# Swapping side chains on a minibinder for YceI

The target is the polyisoprenoid-binding protein YceI from Flavobacteriaceae: MKNLKSIALAVIVAVSTLSASAQTTKKVDVSKSKVLWLAKKVGGQHNGDIALKEGALILKGSKIVGGNFVVDMKTINTTDLEGEWKGKLDGHLKADDFFGVEANPTATLVFKTIGVKAKNTYAVTADLTIKGKTAPVTFDLVANKGVANAKLMVDRTKYDIKYGSKNFGALADKAIDDEFELKVNLKY

The starting design is an 85-residue minibinder: SDIIIILIIITTIQLIRTLSDLKEGKQDIKETQKEIEQEKNEEDKKALEEELQDLIPYKKAVKIQITLHTTTIIILIIILIELNQ

Folding the sequences together gives this model.
Amino acid sequence: MKNLKSIALAVIVAVSTLSASAQTTKKVDVSKSKVLWLAKKVGGQHNGDIALKEGALILKGSKIVGGNFVVDMKTINTTDLEGEWKGKLDGHLKADDFFGVEANPTATLVFKTIGVKAKNTYAVTADLTIKGKTAPVTFDLVANKGVANAKLMVDRTKYDIKYGSKNFGALADKAIDDEFELKVNLKY
Amino acid sequence: SDIIIILIIITTIQLIRTLSDLKEGKQDIKETQKEIEQEKNEEDKKALEEELQDLIPYKKAVKIQITLHTTTIIILIIILIELNQ
Repeated sequence: MKNLKSIALAVIVAVSTLSASAQTTKKVDVSKSKVLWLAKKVGGQHNGDIALKEGALILKGSKIVGGNFVVDMKTINTTDLEGEWKGKLDGHLKADDFFGVEANPTATLVFKTIGVKAKNTYAVTADLTIKGKTAPVTFDLVANKGVANAKLMVDRTKYDIKYGSKNFGALADKAIDDEFELKVNLKY
Repeated sequence: SDIIIILIIITTIQLIRTLSDLKEGKQDIKETQKEIEQEKNEEDKKALEEELQDLIPYKKAVKIQITLHTTTIIILIIILIELNQ
């Protein structure tokens, strides 16, 4: 008797090994990419930037189907202050009661679900890991001609960054907003 | 056997998806070529040309996948007929 089950298995193995080949990894040019942050508090706001350590988008044809990014937390930088005040804010953002950068020198973001919302526009849900804690974020990604843009609103208290939070005991006249904004421009 | 029928169904679903990918890939190539012709910014034009350089081999890979799925379905049907004799 011919072993038709063995032939069917060989066909399945051959097809399976070839079906995964249509994706391309596009590395982000971190030197040409920007991540800008904006944080608000009672009576003011501050802004700055932070560098990516690395990142990539995964493409199938012209469509984005994945992404992964590593943020260098040591590079957090206040740009709207100078001198002593800049040093105090940068130092506090890196401290253990905020981002805890010495113990957690990187943050990561990994795309989990991606829907096409419009031409060149994607609705993305990603796992964001900061200070060793992971929580989901949802944002629109607009990508065209080697440039991708996104704006993220991140609730820092989901990552146990509770300093100055009204919801965790801060005085009302000294509270820092729980959400901060990231504006991301990627070159890929 | 029931396993062969299941494999035919799965591979047919894969073929339908791959045919859709080919249609989209052909459309993307044509649209990108038009955008290159109309684009005046040299940096943007270079980015579009790089996209086109990626789309052409993608289309070729998709055509190969269509051939493989079609061949697999034919072989599975032959096997199913042989098993039912």

The site runs from the target's largely hydrophobic N-terminal helix, through the loop beginning at Leu18, to lysine-rich strands and loops. Binder Asp21 starts out paired with target Lys60, Glu31 and Glu35 with Lys119, Glu39 with Lys145, and Asp54 with Lys26. Structures and outcomes are all computed, not measured: each effect comes from comparing predicted interfaces. Every candidate is built on, and judged against, the best one so far, the working design.

## Binder helix 1 and the target's Ser62 loop

I10L, in helix 1, makes no real difference to the calculation. Neither isomer keeps steady contact with the target. A little packing appears elsewhere, but the swap is not kept.

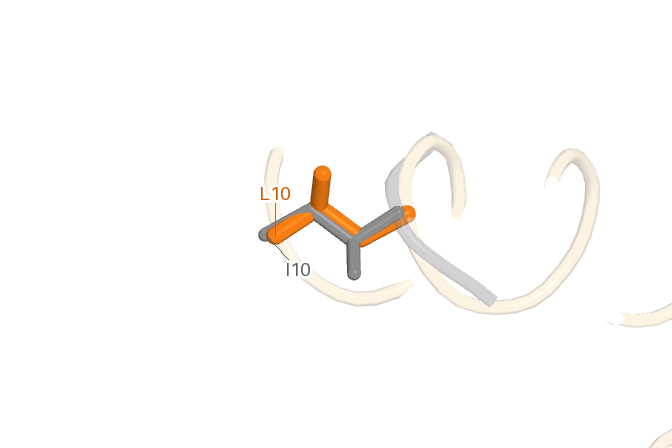
I10L, with no target residue near enough to draw; close-ups show old side chains in gray, new ones in orange and target residues in blue. Throughout, dashed lines are the polar contacts of just the one model drawn; a bond that most other predictions lack is treated as absent in the text.

T11V with E51H is favored by the calculation and becomes the working design. Position 11 has no stable target contact either way. In helix 2, Glu51 only grazes target Ser62, whereas His51 packs against it and forms a hydrogen bond. That is a plausible source of the gain, though neither swap is tested alone.

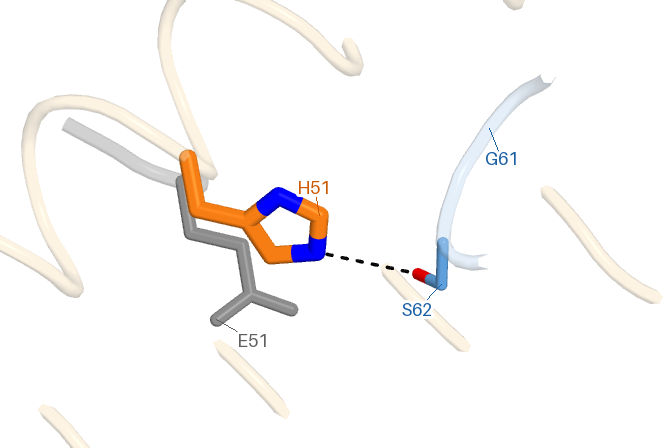
E51H beside target Gly61 and Ser62.

## Around target Lys145, Lys60 and Ser19

Combining E39Q and D44I is strongly disfavored. In the working design, loop residue Glu39 forms a salt bridge with target Lys145, and Asp44 of helix 2 rests against the same lysine. The candidate has no reliable predicted pose, so its contacts cannot be read. Removing both negative charges beside a lysine is a likely cause.

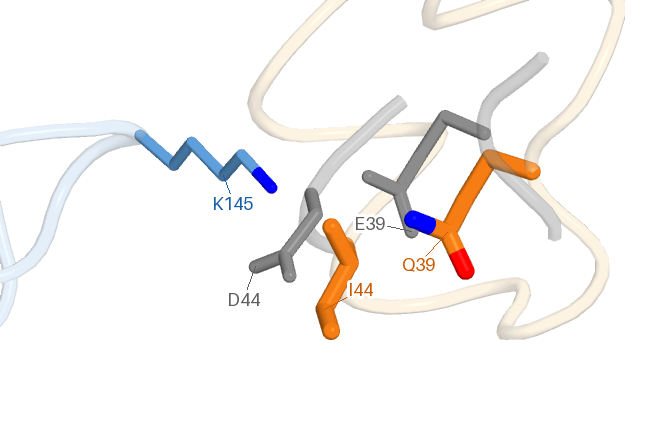
D44I and E39Q with target Lys145.

The calculation disfavors D21Y paired with Q65L. In helix 1, the salt bridge from Asp21 to target Lys60 gives way to a tyrosine that hardly reaches it. In helix 2, Leu65 lies against target Leu18 and Ser19 but cannot make the hydrogen bonds Gln65 offers their backbone. Either loss could be responsible.

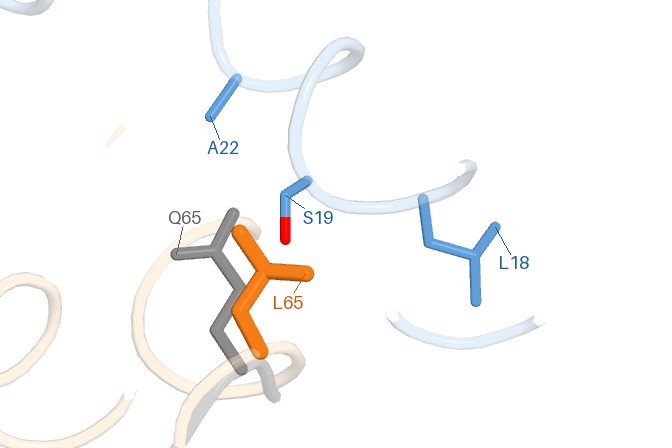
Q65L near target Leu18, Ser19 and Ala22.

I10L, now on the design carrying Val11 and His51, comes out level again. Position 10 still has no lasting target contact, and Ile10 stays.

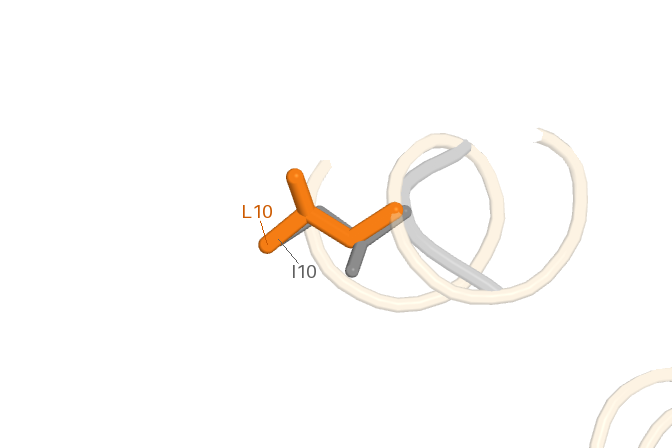
I10L, with no target residue within drawing range.

E39V together with E43L is disfavored. Valine gives up the salt bridge to target Lys145, and Leu43 loses the faint contact Glu43 has with target Lys187. Binder Asp44 and Ala47 also leave Lys145. Glu35 picks up a salt bridge to that lysine and His51 packs against it, but this apparently does not replace the original arrangement.

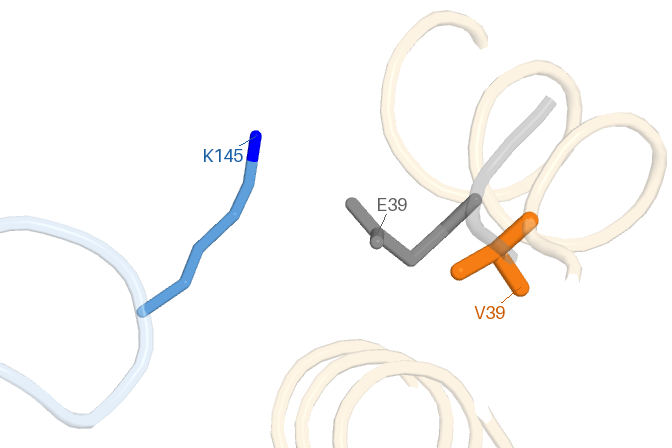
E39V next to target Lys145.

Q65L alone is neither favored nor disfavored, and is not kept. Leucine again trades backbone hydrogen bonds for simple packing on target Leu18 and Ser19. Since that trade is tolerated, the earlier pair's setback probably comes from D21Y and the lost Lys60 salt bridge.

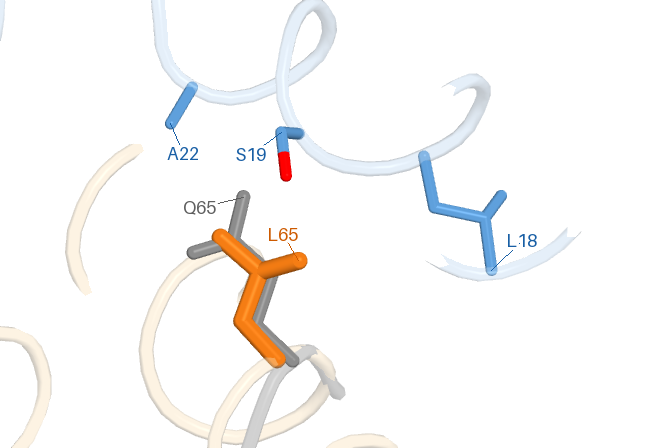
Q65L alongside target Leu18, Ser19 and Ala22.

D44E is disfavored by the calculation. The charge is unchanged, but the longer glutamate does not settle against target Lys145 as aspartate does. Binder Glu39 and Ala47 lose the lysine too, and Glu35 and His51 take it up, much as with E39V and E43L. This suggests that side-chain length matters here along with charge.

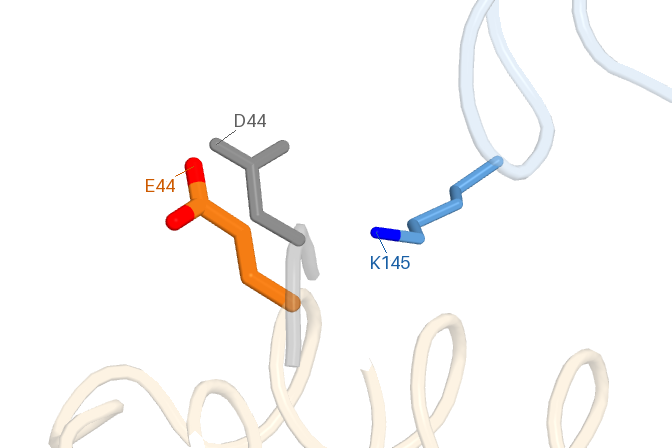
D44E beside target Lys145.

## Along the target helix and back to Ser62

With L76V, in helix 2, the calculation sees little change. Leucine packs against target Ala8 and valine against Ile12, so one greasy contact on the target helix replaces another. Leu76 stays.

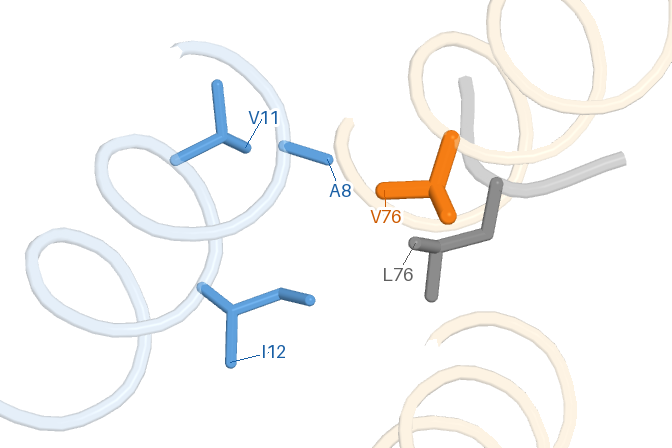
L76V facing target Ala8, Val11 and Ile12.

R17I plus H51L is also a draw, and neither is retained. Position 17 holds no steady target contact before or after. Leu51 loses the hydrogen bond to target Ser62 but still packs there, joined by binder Leu55. Unless R17I hides a cost, close packing may serve as well as the hydrogen bond.

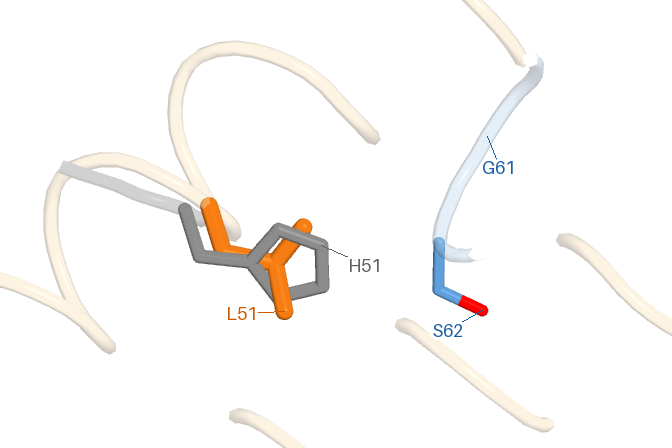
H51L by target Gly61 and Ser62.

D28S, in helix 1, leaves the prediction about where it is. Serine hydrogen-bonds to target Ser62 just as aspartate does, so the charge seems dispensable with this neutral partner. The working design keeps Asp28.

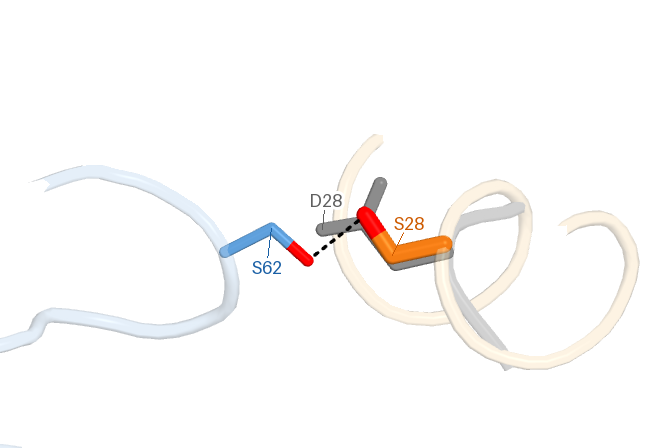
D28S with target Ser62.

The calculation favors L68Q, which joins the working design. In helix 2, Leu68 packs against target Leu18, while Gln68 only brushes Thr17. The pose also shifts: binder Leu7 leaves target Ile12 for Ala10, Val11 and Ala14, and Gln65 lets go of Ser19. The gain may come from this reseating of the helices, since glutamine's own contact does not explain it.

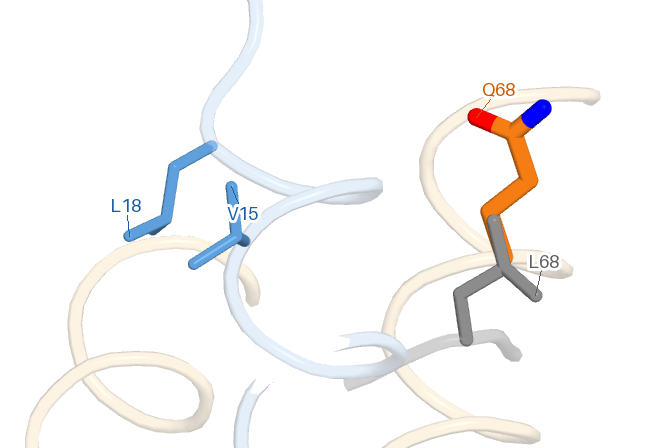
L68Q near target Val15 and Leu18.

Shortening a helix 1 side chain with L7V is disfavored. Leucine spans target Ala10, Val11 and Ala14, but valine reaches only Ala14. Binder Ile79 also loses target Ala10, and Asp28 loses some of its hold on Ser62. Small alanines leave room that the longer side chain probably fills better.

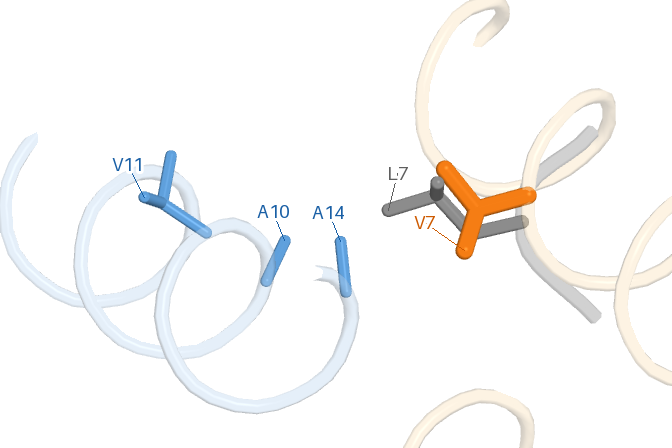
L7V against target Ala10, Val11 and Ala14.

## Target Lys119 and the strands bearing Lys60 and Lys26

E31P is disfavored by the calculation. Glu31 has only a glancing contact with target Lys119 in the working design, and proline has no steady one. So small a loss explains little. Proline lacks a backbone NH and may distort helix 1.

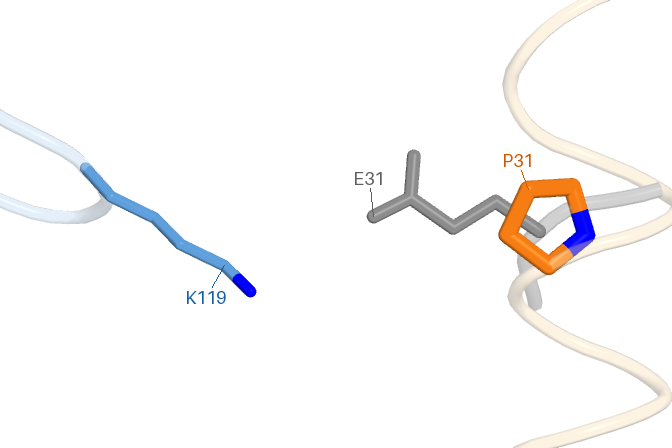
E31P near target Lys119.

Y58E, in helix 2, gives an even result and is left out. The tyrosine packs on target Ala22, Lys60 and Gly61. Glutamate keeps the packing on Ala22 and Lys60 and hydrogen-bonds to Thr24 and the Gly61 backbone. Losses elsewhere may offset this, including the salt bridges from binder Glu24 to target Lys63 and from Glu43 to Lys187.

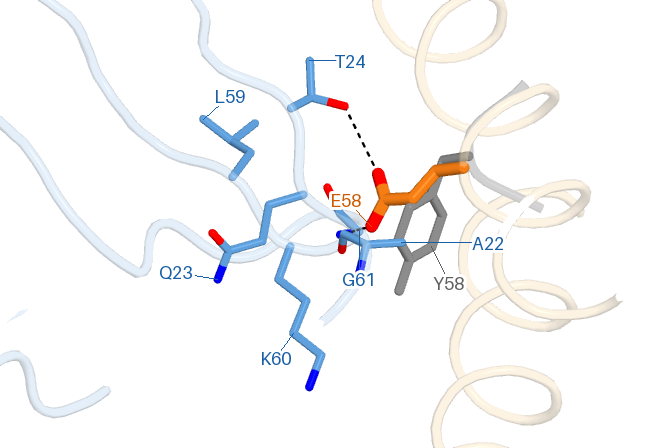
Y58E among target Ala22, Gln23, Thr24, Leu59, Lys60 and Gly61.

The calculation heavily disfavors D21P. The salt bridge to target Lys60 disappears, and binder Asp28 and Glu43 lose contacts with target Ser62 and Lys187. Tyrosine and proline both remove the acid, and both candidates fall back. Helix distortion could explain the larger drop with proline.

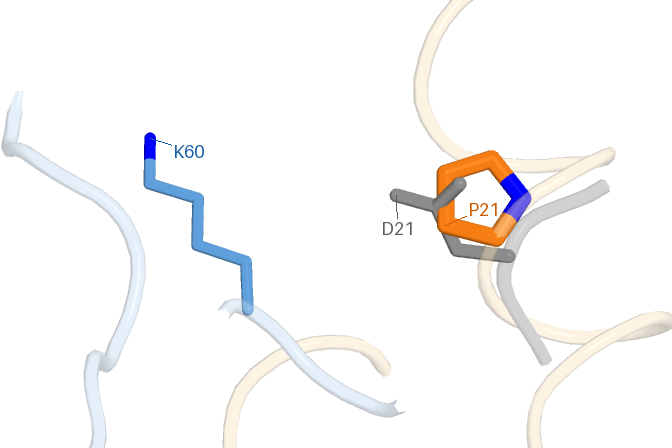
D21P beside target Lys60.

E50K, in helix 2, is favored and carried forward. Glu50 scarcely touches target Lys26, and Lys50 scarcely touches Tyr188. The gains are nearby: binder His51 hydrogen-bonds to Lys26, Asp54 packs against it, and Tyr58 reaches Gln23, although Asp28 loses a hydrogen bond to Ser62. Perhaps removing a competing acid lets Lys26 settle between His51 and Asp54.

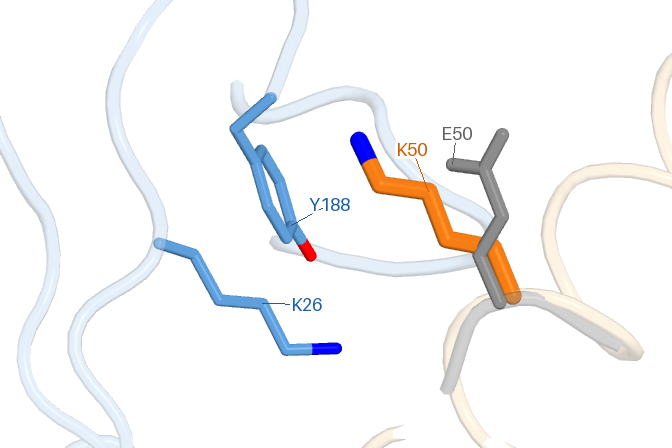
E50K with target Lys26 and Tyr188.

## The whole interface

The best design carries T11V, E51H, L68Q and E50K: SDIIIILIIIVTIQLIRTLSDLKEGKQDIKETQKEIEQEKNEEDKKALEKHLQDLIPYKKAVKIQITQHTTTIIILIIILIELNQ

The calculation favors it over the start by a wide margin and is confident in the interface, though real binding remains untested.

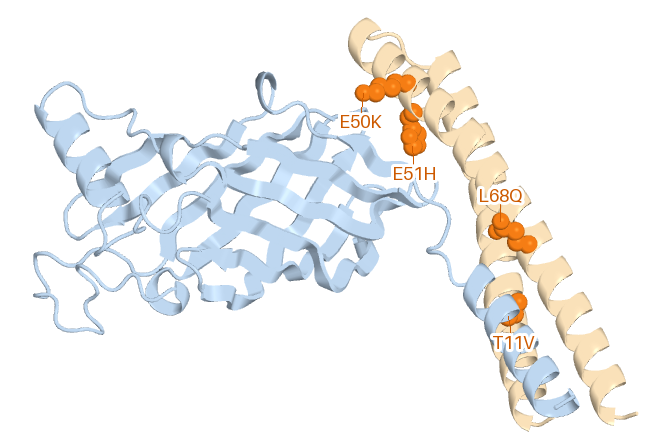
The whole final complex, with the target pale blue, the binder pale orange and side chains that differ from the start as orange spheres.

## What this target wants from a binder

Against the target's N-terminal helix, the predictions favor hydrophobic side chains with enough reach. Binder Leu7 does better than valine, and Ile4, Ile75, Leu76 and Ile79 complete the modelled patch. Position 68 does better as glutamine than leucine, probably through its effect on the pose.

At the target's lysines, the predictions favor precisely placed acids. Binder Asp21 for Lys60, and Glu39 with the short Asp44 for Lys145, have the best support. Glu24 with Lys63, Glu31 and Glu35 with Lys119, and Asp54 with Lys26 round out the computed salt bridges. An acid is not always preferred, since lysine beats glutamate at position 50.

Near target Ser62, a side chain that packs closely at binder position 51, such as histidine or leucine, appears suitable, as does a small hydrogen-bonding one at 28. Positions 10, 58, 65 and 76 tolerate the alternatives tried, without gain. The predictions argue against stripping the acids that face Lys60 and Lys145, lengthening Asp44, shortening Leu7, or putting proline at 21 or 31 in helix 1.